Biochemist: The target is an actinomycete pyridoxamine 5'-phosphate oxidase, or a domain of it: MDEPQDRLPAELVRALGDDALGPPDQPAFLLVTTDEDGGPRISMLSVGELLVHDERTLRVALWPGTRTAGNLGRGGTALLAAVSPGSVTYVWTRPARLIVPEDAGLECFELTATVARADAHAGMPVTSGITFRAEDQEQAVASWRRQRDLLADARRE

The starting design is an 84-residue minibinder: GRRRRRRRALSAAYESILVYNFRNLPGAGGDMTPKNRRKNLARMLAALRSAEEPSPATLKAIEQLEEELRAEGVDVPDEAIRRM

The predicted pose of the binder on its target:
């Protein structure tokens, strides 16, 4: 059961759509990167830190100076996993740095899909995923919209 | 054709991003050294201080950033005298 290898899964695109910002509970997206010593590193991202740029690319905003941002800056493969009831997607990507205004206080990258898979877990369907809840939802949504606009306007290095 | 830039004034969009990210700086990306964290907080403070008409949330964020940096032993000068 092969999926298109370099196209974002439709379920992931829906999970990151414009209407994904409104619900009070938000799915967490797991980003796996590789440290300098070869060890894996996990970051949890919100819907507001990710943007679907086109059918094959995502964009991500990260805190500056994190090990995750450093791992992406070195250009290694990054894996994005999204898990929710009945839905598991994995997207292996290659990062490229985005230029954003210094005042934004973010390190931003474009993640180009190289392999994408949906995993049905036949026989043992997933019943739940990890969710976030912002303490101030209105502030979070406002910030997320602006952050997504910044990502949309950014240029590759 | 380069557009006029307001390099000294923080835009309302970036102001909102900075205030939100300060309040939600996760230990999770969580892989930031204490030194890098202090650098980020100091950069956020400098940026928020450049807002011309800061929102109430921005003013609160500035106070909290000053307190947090001072608690970590960073010498944080008071904002310009115009705060009177």
């Amino acid at each position: 059961m092969d999926e298109p290898q370099d196209r974002l899964p439709a379920e992931l695109v829906r999970a990151l759509g414009d209407d994904a910002l409104g619900p009070p509970d938000q799915p967490a997206f797991l980003l796996v990167t590789t440290d300098e010593d070869g060890g894996p590193r996990i970051s949890m991202l919100s819907v507001g830190e990710l943007l679907v740029h086109d059918e094959r690319t995502l964009r991500v905003a990260l805190w500056p100076g994190t090990r995750t941002a450093g791992n992406l800056g070195r250009g290694g493969t990054a894996l994005l996993a999204a898990v929710s009831p009945g839905s598991v997607t994995y997207v292996w990507t290659r990062p490229a740095r985005l230029i954003v205004p210094e005042d934004a206080g973010l390190e931003c990258f474009e993640l180009t899909a190289t392999v994408a898979r949906a995993d049905a877990h036949a026989g043992m369907p997933v019943t739940s995923g990890i969710t976030f809840r912002a303490e101030d939802q209105e502030q979070a949504v406002a910030s997320w919209r602006r952050q997504r606009d910044l990502l949309a306007d950014a240029r590759r290095e | 054709g380069r557009r006029r830039r307001r390099r000294r004034a923080l835009s309302a969009a970036y102001e909102s991003i900075l205030v939100y990210n300060f309040r939600n700086l996760p230990g999770a990306g969580g892989d930031m050294t204490p030194k890098n964290r202090r650098k980020n907080l100091a950069r956020m403070l400098a940026a928020l201080r450049s807002a011309e008409e800061p929102s109430p949330a921005t003013l609160k964020a500035i106070e909290q950033l000053e307190e947090e940096l001072r608690a970590e032993g960073v010498d944080v000068p008071d904002e310009a005298i115009r705060r009177m």

Where do they meet?

Structural biologist: The binder's first helix lies along the target helix bearing Arg146, and the following loop and second helix meet the target from Trp63 to Thr68. All structures and binding effects here are computed predictions, not measurements.

Biochemist: Is complex formation favoured or disfavoured by R23G+A28S in the binder?

Structural biologist: Predicted to be disfavoured. Arg23, in the first helix, only grazes target Gln139, and loop residue Ala28 has no steady partner. The variant has no reliable placement; glycine may weaken the helix.

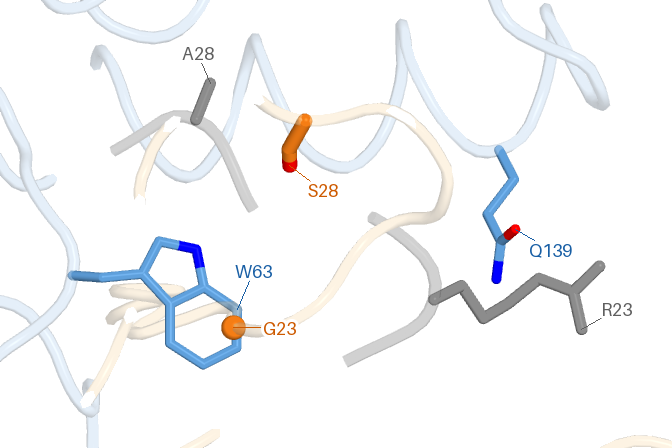
R23G+A28S with target Trp63 and Gln139, showing old side chains in gray, new ones in orange and target residues in blue. The close-ups each come from a single predicted structure, whose polar contacts are dashed; the text counts only contacts that most of the models share.

Biochemist: Would I17N+D31W tighten or loosen the grip?

Structural biologist: Loosen it, by prediction. Ile17, in the first helix, packs against target Leu106, Arg146 and Gln147. Loop residue Asp31 forms a salt bridge with target Arg41 and hydrogen bonds with Arg67 and Thr68. Losing either the hydrophobic packing or the charge could explain why no clear pose emerges.

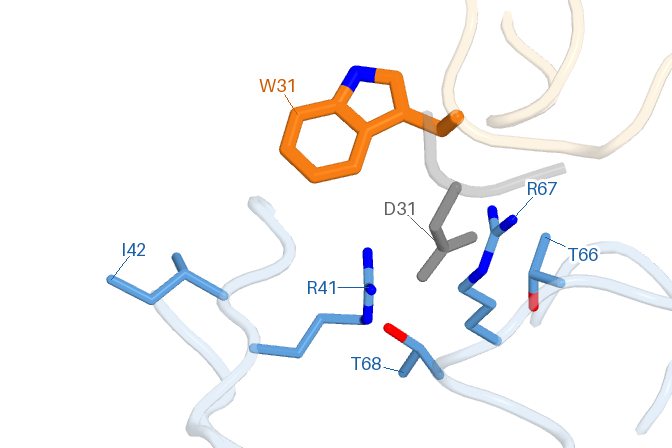
D31W with target Arg41, Arg67 and Thr68.

Biochemist: Predict the outcome of S16F+N40R.

Structural biologist: Complex formation is predicted to be disfavoured. Ser16 hydrogen-bonds to target Arg146, and Asn40, in the second helix, to the backbone of target Pro64. Phenylalanine cannot replace the first bond, arginine may be too long for the second, and the docking becomes uncertain.

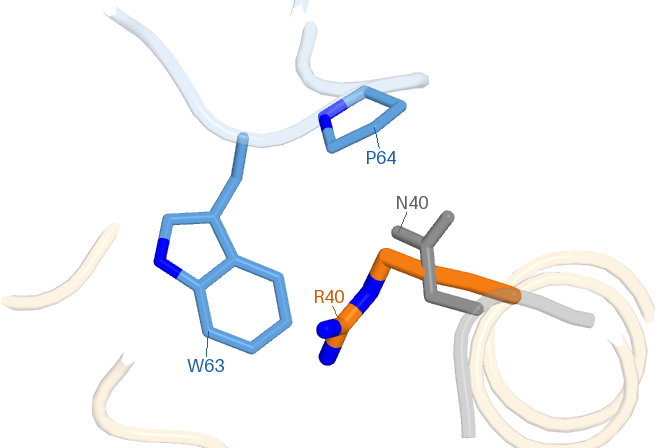
N40R with target Trp63 and Pro64.

Biochemist: Does A12F+A28M+M32L+M44F favour or disfavour the complex?

Structural biologist: Disfavours it, in the prediction. The two alanines contribute little contact, but Met32 in the loop and Met44 in the second helix both rest on target Trp63. Their less flexible replacements may fit poorly, though no dependable pose shows how.

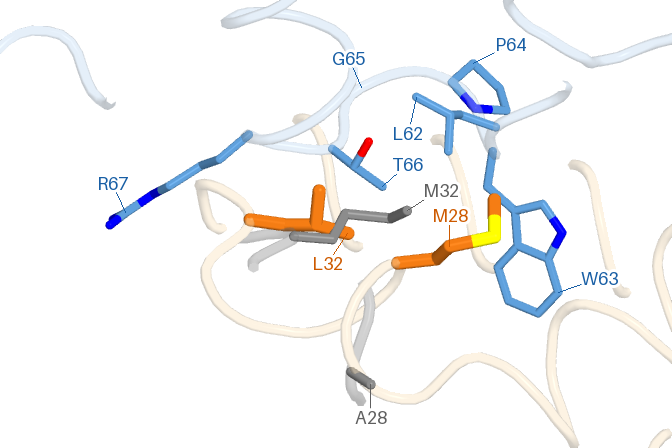
M32L+A28M with target Trp63 and Thr66.

Biochemist: Would A13W+L25I tighten or loosen the hold?

Structural biologist: It is expected to loosen. Ala13, in the first helix, sits against target Arg146, and loop residue Leu25 against target Trp63. Extra bulk or altered branching might spoil those fits; the variant cannot be placed confidently.

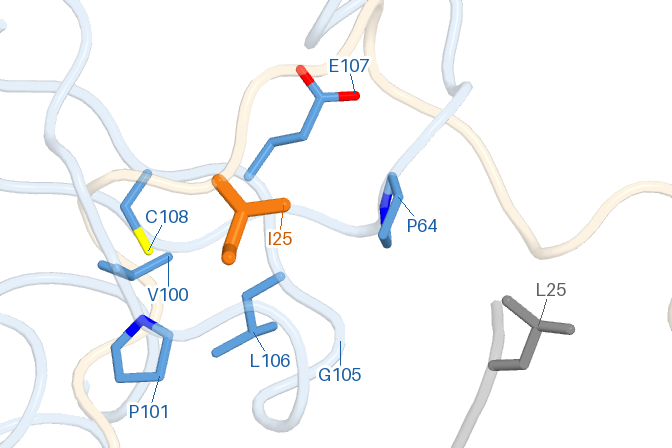
L25I with target Pro64, Gly105 and Leu106.

Biochemist: What do you predict for R23P+L25Y+T33S+P77S?

Structural biologist: Less favourable complex formation, with no settled pose. Thr33 and Pro77 are loop residues with little or no contact. Proline at 23 could distort the first helix, and tyrosine may not pack on target Trp63 as Leu25 does.

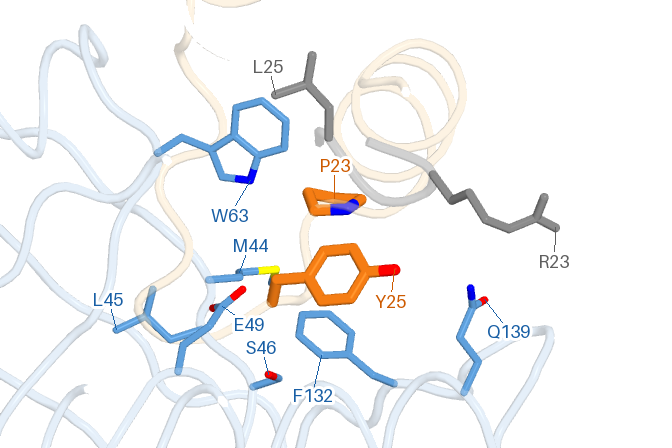
R23P+L25Y with target Trp63 and Gln139.

Biochemist: Is association favoured or disfavoured by L10F+D31A?

Structural biologist: Computed to be disfavoured. Leu10, just before the first helix, packs against target Asp103. Alanine at 31 cannot pair with target Arg41, a plausible reason for the uncertain docking, although the bigger ring at 10 could contribute.

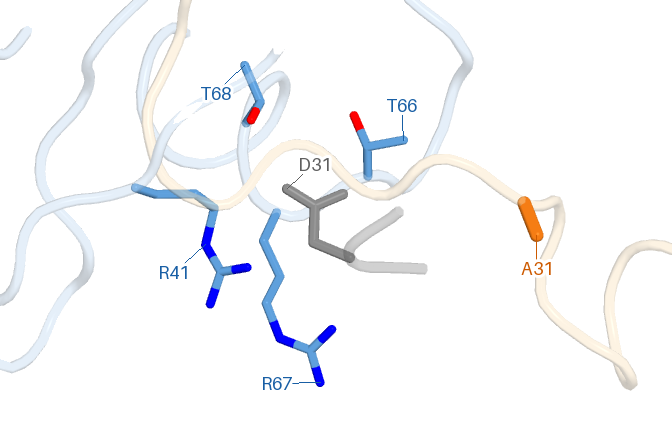
D31A with target Arg41, Arg67 and Thr68.

Biochemist: Would L25I+D31A tighten or loosen the grip?

Structural biologist: The predicted grip loosens, and the placement is unreliable. This reshapes the loop's contact with target Trp63 and removes its charge beside target Arg41. Both substitutions appear in earlier setbacks, but never alone.

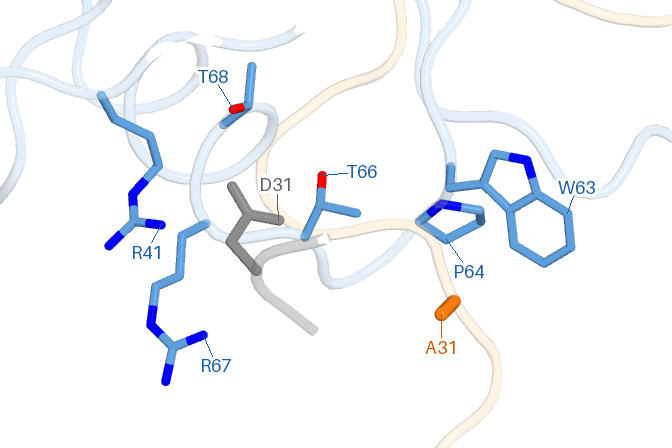
D31A with target Arg41, Thr66 and Thr68.

Biochemist: Predict the outcome of R7Y+F22Y+T33H+R43Y.

Structural biologist: The complex is predicted to be disfavoured, with no convincing pose. These positions, spread over loops and the first two helices, at most brush the target, so the contacts offer no explanation. The starting design remains the running best.

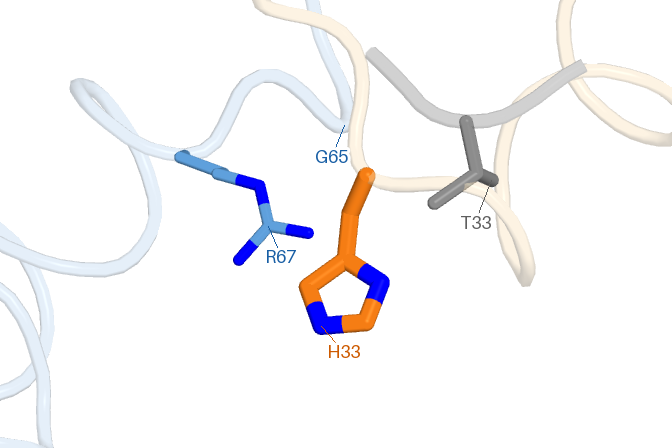
T33H with target Gly65 and Arg67.

Biochemist: Is complex formation favoured or disfavoured by Y14I+S16E+V19A+N24L?

Structural biologist: Strongly favoured in the prediction, making this the running best. All four lie in the first helix. Glu16 replaces serine's hydrogen bond to target Arg146 with a salt bridge and also packs on target Ala142. Ile14 keeps tyrosine's contacts with target Pro101, Asp103 and Ala104 but loses Leu150. Ala19 gains a backbone hydrogen bond with target Gln139, while Leu24 makes only glancing contact. The charge pair is an appealing explanation, but this trial cannot separate the four.

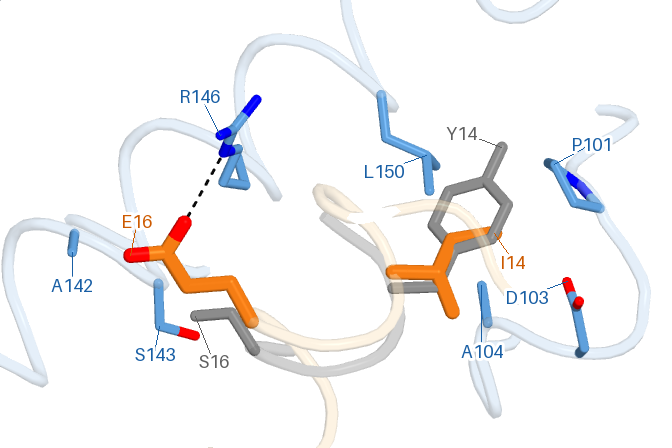
Y14I+S16E with target Pro101, Asp103, Ala104 and Arg146.

Biochemist: Would L10I+G27A tighten or loosen the hold?

Structural biologist: Tighten it, by prediction, and both are kept. Ile10 packs on target Asp103 as leucine does, and loop position 27 still has no steady partner. Binder Glu16 gains a backbone hydrogen bond with target Ser143. Alanine may stiffen the loop, but the contacts explain little.

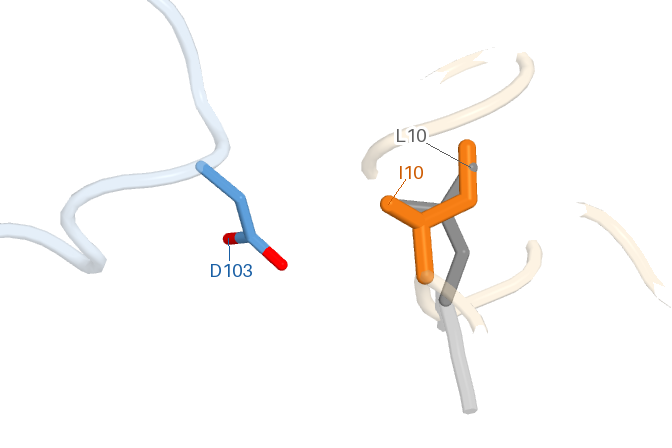
L10I with target Asp103.

Biochemist: What is the prediction for I17Q+L18W?

Structural biologist: Complex formation is heavily disfavoured, so neither is kept. In the running best, Ile17 packs against target Arg146, Gln147 and Leu150, while Leu18 skims target Asp103 to Gly105. A polar amide may suit that packing poorly, or tryptophan may crowd the helix face; no trustworthy pose distinguishes these possibilities.

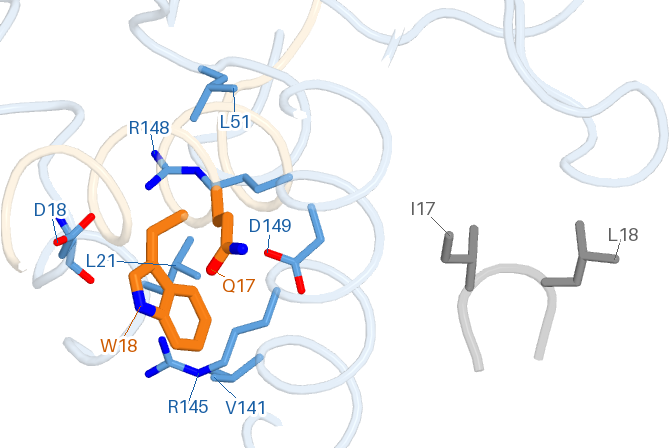
I17Q+L18W with target Arg145, Arg148 and Asp149.

Biochemist: Does D31L+N40Y favour or disfavour association?

Structural biologist: It is predicted to disfavour it sharply, and the running best stands. Leucine is close to aspartate in shape, but its side chain cannot bond with target Arg41 or Thr68. Tyrosine also displaces the amide that meets target Pro64. Either could account for the unresolved docking.

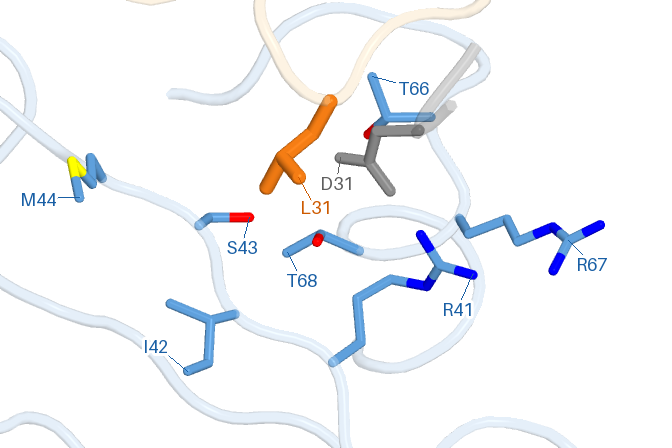
D31L with target Arg41, Arg67 and Thr68.

Biochemist: Would L24N+N36V+E63A+E67A tighten or loosen the grip?

Structural biologist: It is expected to tighten, and all four carry forward. In the second helix, Val36 packs on target Gly65, where asparagine makes a hydrogen bond to the backbone. Position 24 reverts to asparagine and gives up a backbone hydrogen bond with target Trp63. The two glutamates, in the third helix, have no steady target contact, nor do the alanines. Those two hydrogen bonds seem dispensable, but the source of the gain is unclear.

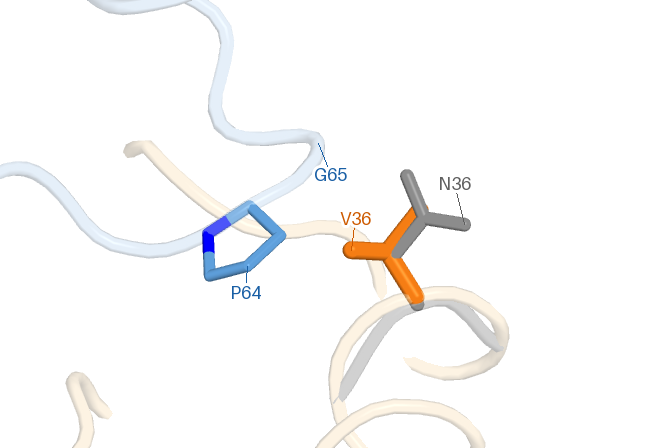
N36V with target Pro64 and Gly65.

Biochemist: Predict the outcome of F22A+G30D.

Structural biologist: Complex formation is predicted to be favoured, giving a new running best. Gly30 hardly reaches the target, whereas Asp30 forms a salt bridge with target Arg41 and a backbone hydrogen bond with Arg67. Ala22 gives up only a faint contact with target Trp63. The first helix loses backbone hydrogen bonds with target Ser143 and Gln139, so the second acid beside Arg41 may outweigh them, though it is not tested alone.

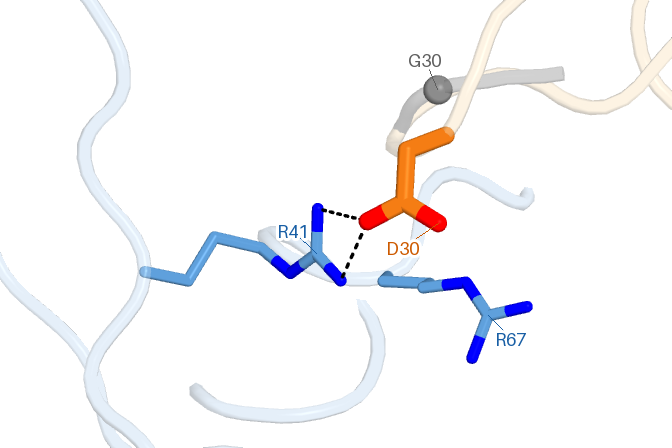
G30D with target Arg41 and Arg67.

Biochemist: Is the complex favoured or disfavoured by I10D+E16M+I17V+A19V?

Structural biologist: Greatly disfavoured in the prediction, with no credible pose. Asp10 would put a negative charge beside target Asp103, Met16 cannot form the salt bridge with target Arg146, and Val17 has less reach toward Arg146 and Gln147. Position 19 only brushes target Gln139 beforehand. Any of the first three could be responsible.

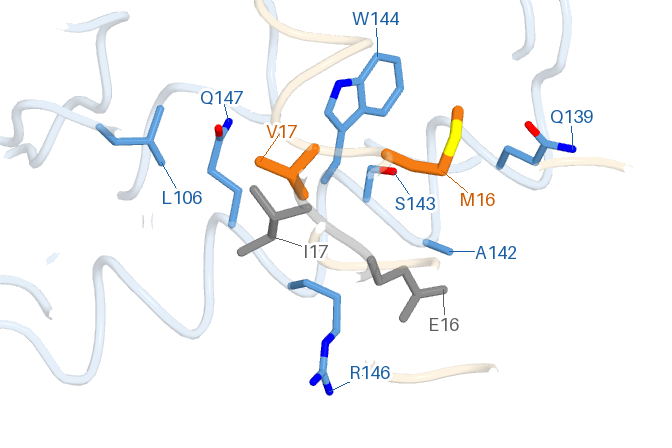
I17V+E16M with target Ala142, Arg146 and Gln147.

Biochemist: Which design is best overall?

Structural biologist: The one reached with F22A+G30D. It has a confidently modelled interface and is predicted to bind far better than the start: GRRRRRRRAISAAIEEILAYNARNLPAAGDDMTPKVRRKNLARMLAALRSAEEPSPATLKAIAQLEAELRAEGVDVPDEAIRRM

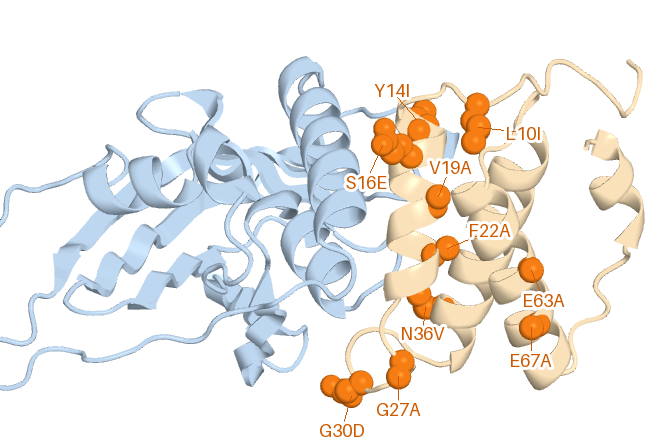
The final complex, with the target pale blue, the binder pale orange and side chains that differ from the start as orange spheres.

Biochemist: So what does this target want from a binder?

Structural biologist: The predictions favour acids facing its arginines: binder Glu16 at target Arg146, and Asp30 and Asp31 at target Arg41, with Asp31 also bonding to Arg67 and Thr68. Binder Arg23 adds the opposite pairing, with target Asp136.

They also favour hydrophobic packing along the first helix: binder Ile10 and Ile14 near target Asp103, a small Ala13 and Ile17 against target Arg146, and Tyr20 over target Gln139, Ala140 and Ser143. Binder Asn21, Leu25, Pro26 and Met32 cover target Trp63, while Val36 and Asn40 meet target Gly65 and Pro64.

The predictions argue against removing the acid at binder position 16 or 31, making 17 polar or shorter, reshaping 25, enlarging 40, putting an acid at 10, or placing glycine or proline at 23. Every substitution comes with others, so these preferences are inferences from combinations.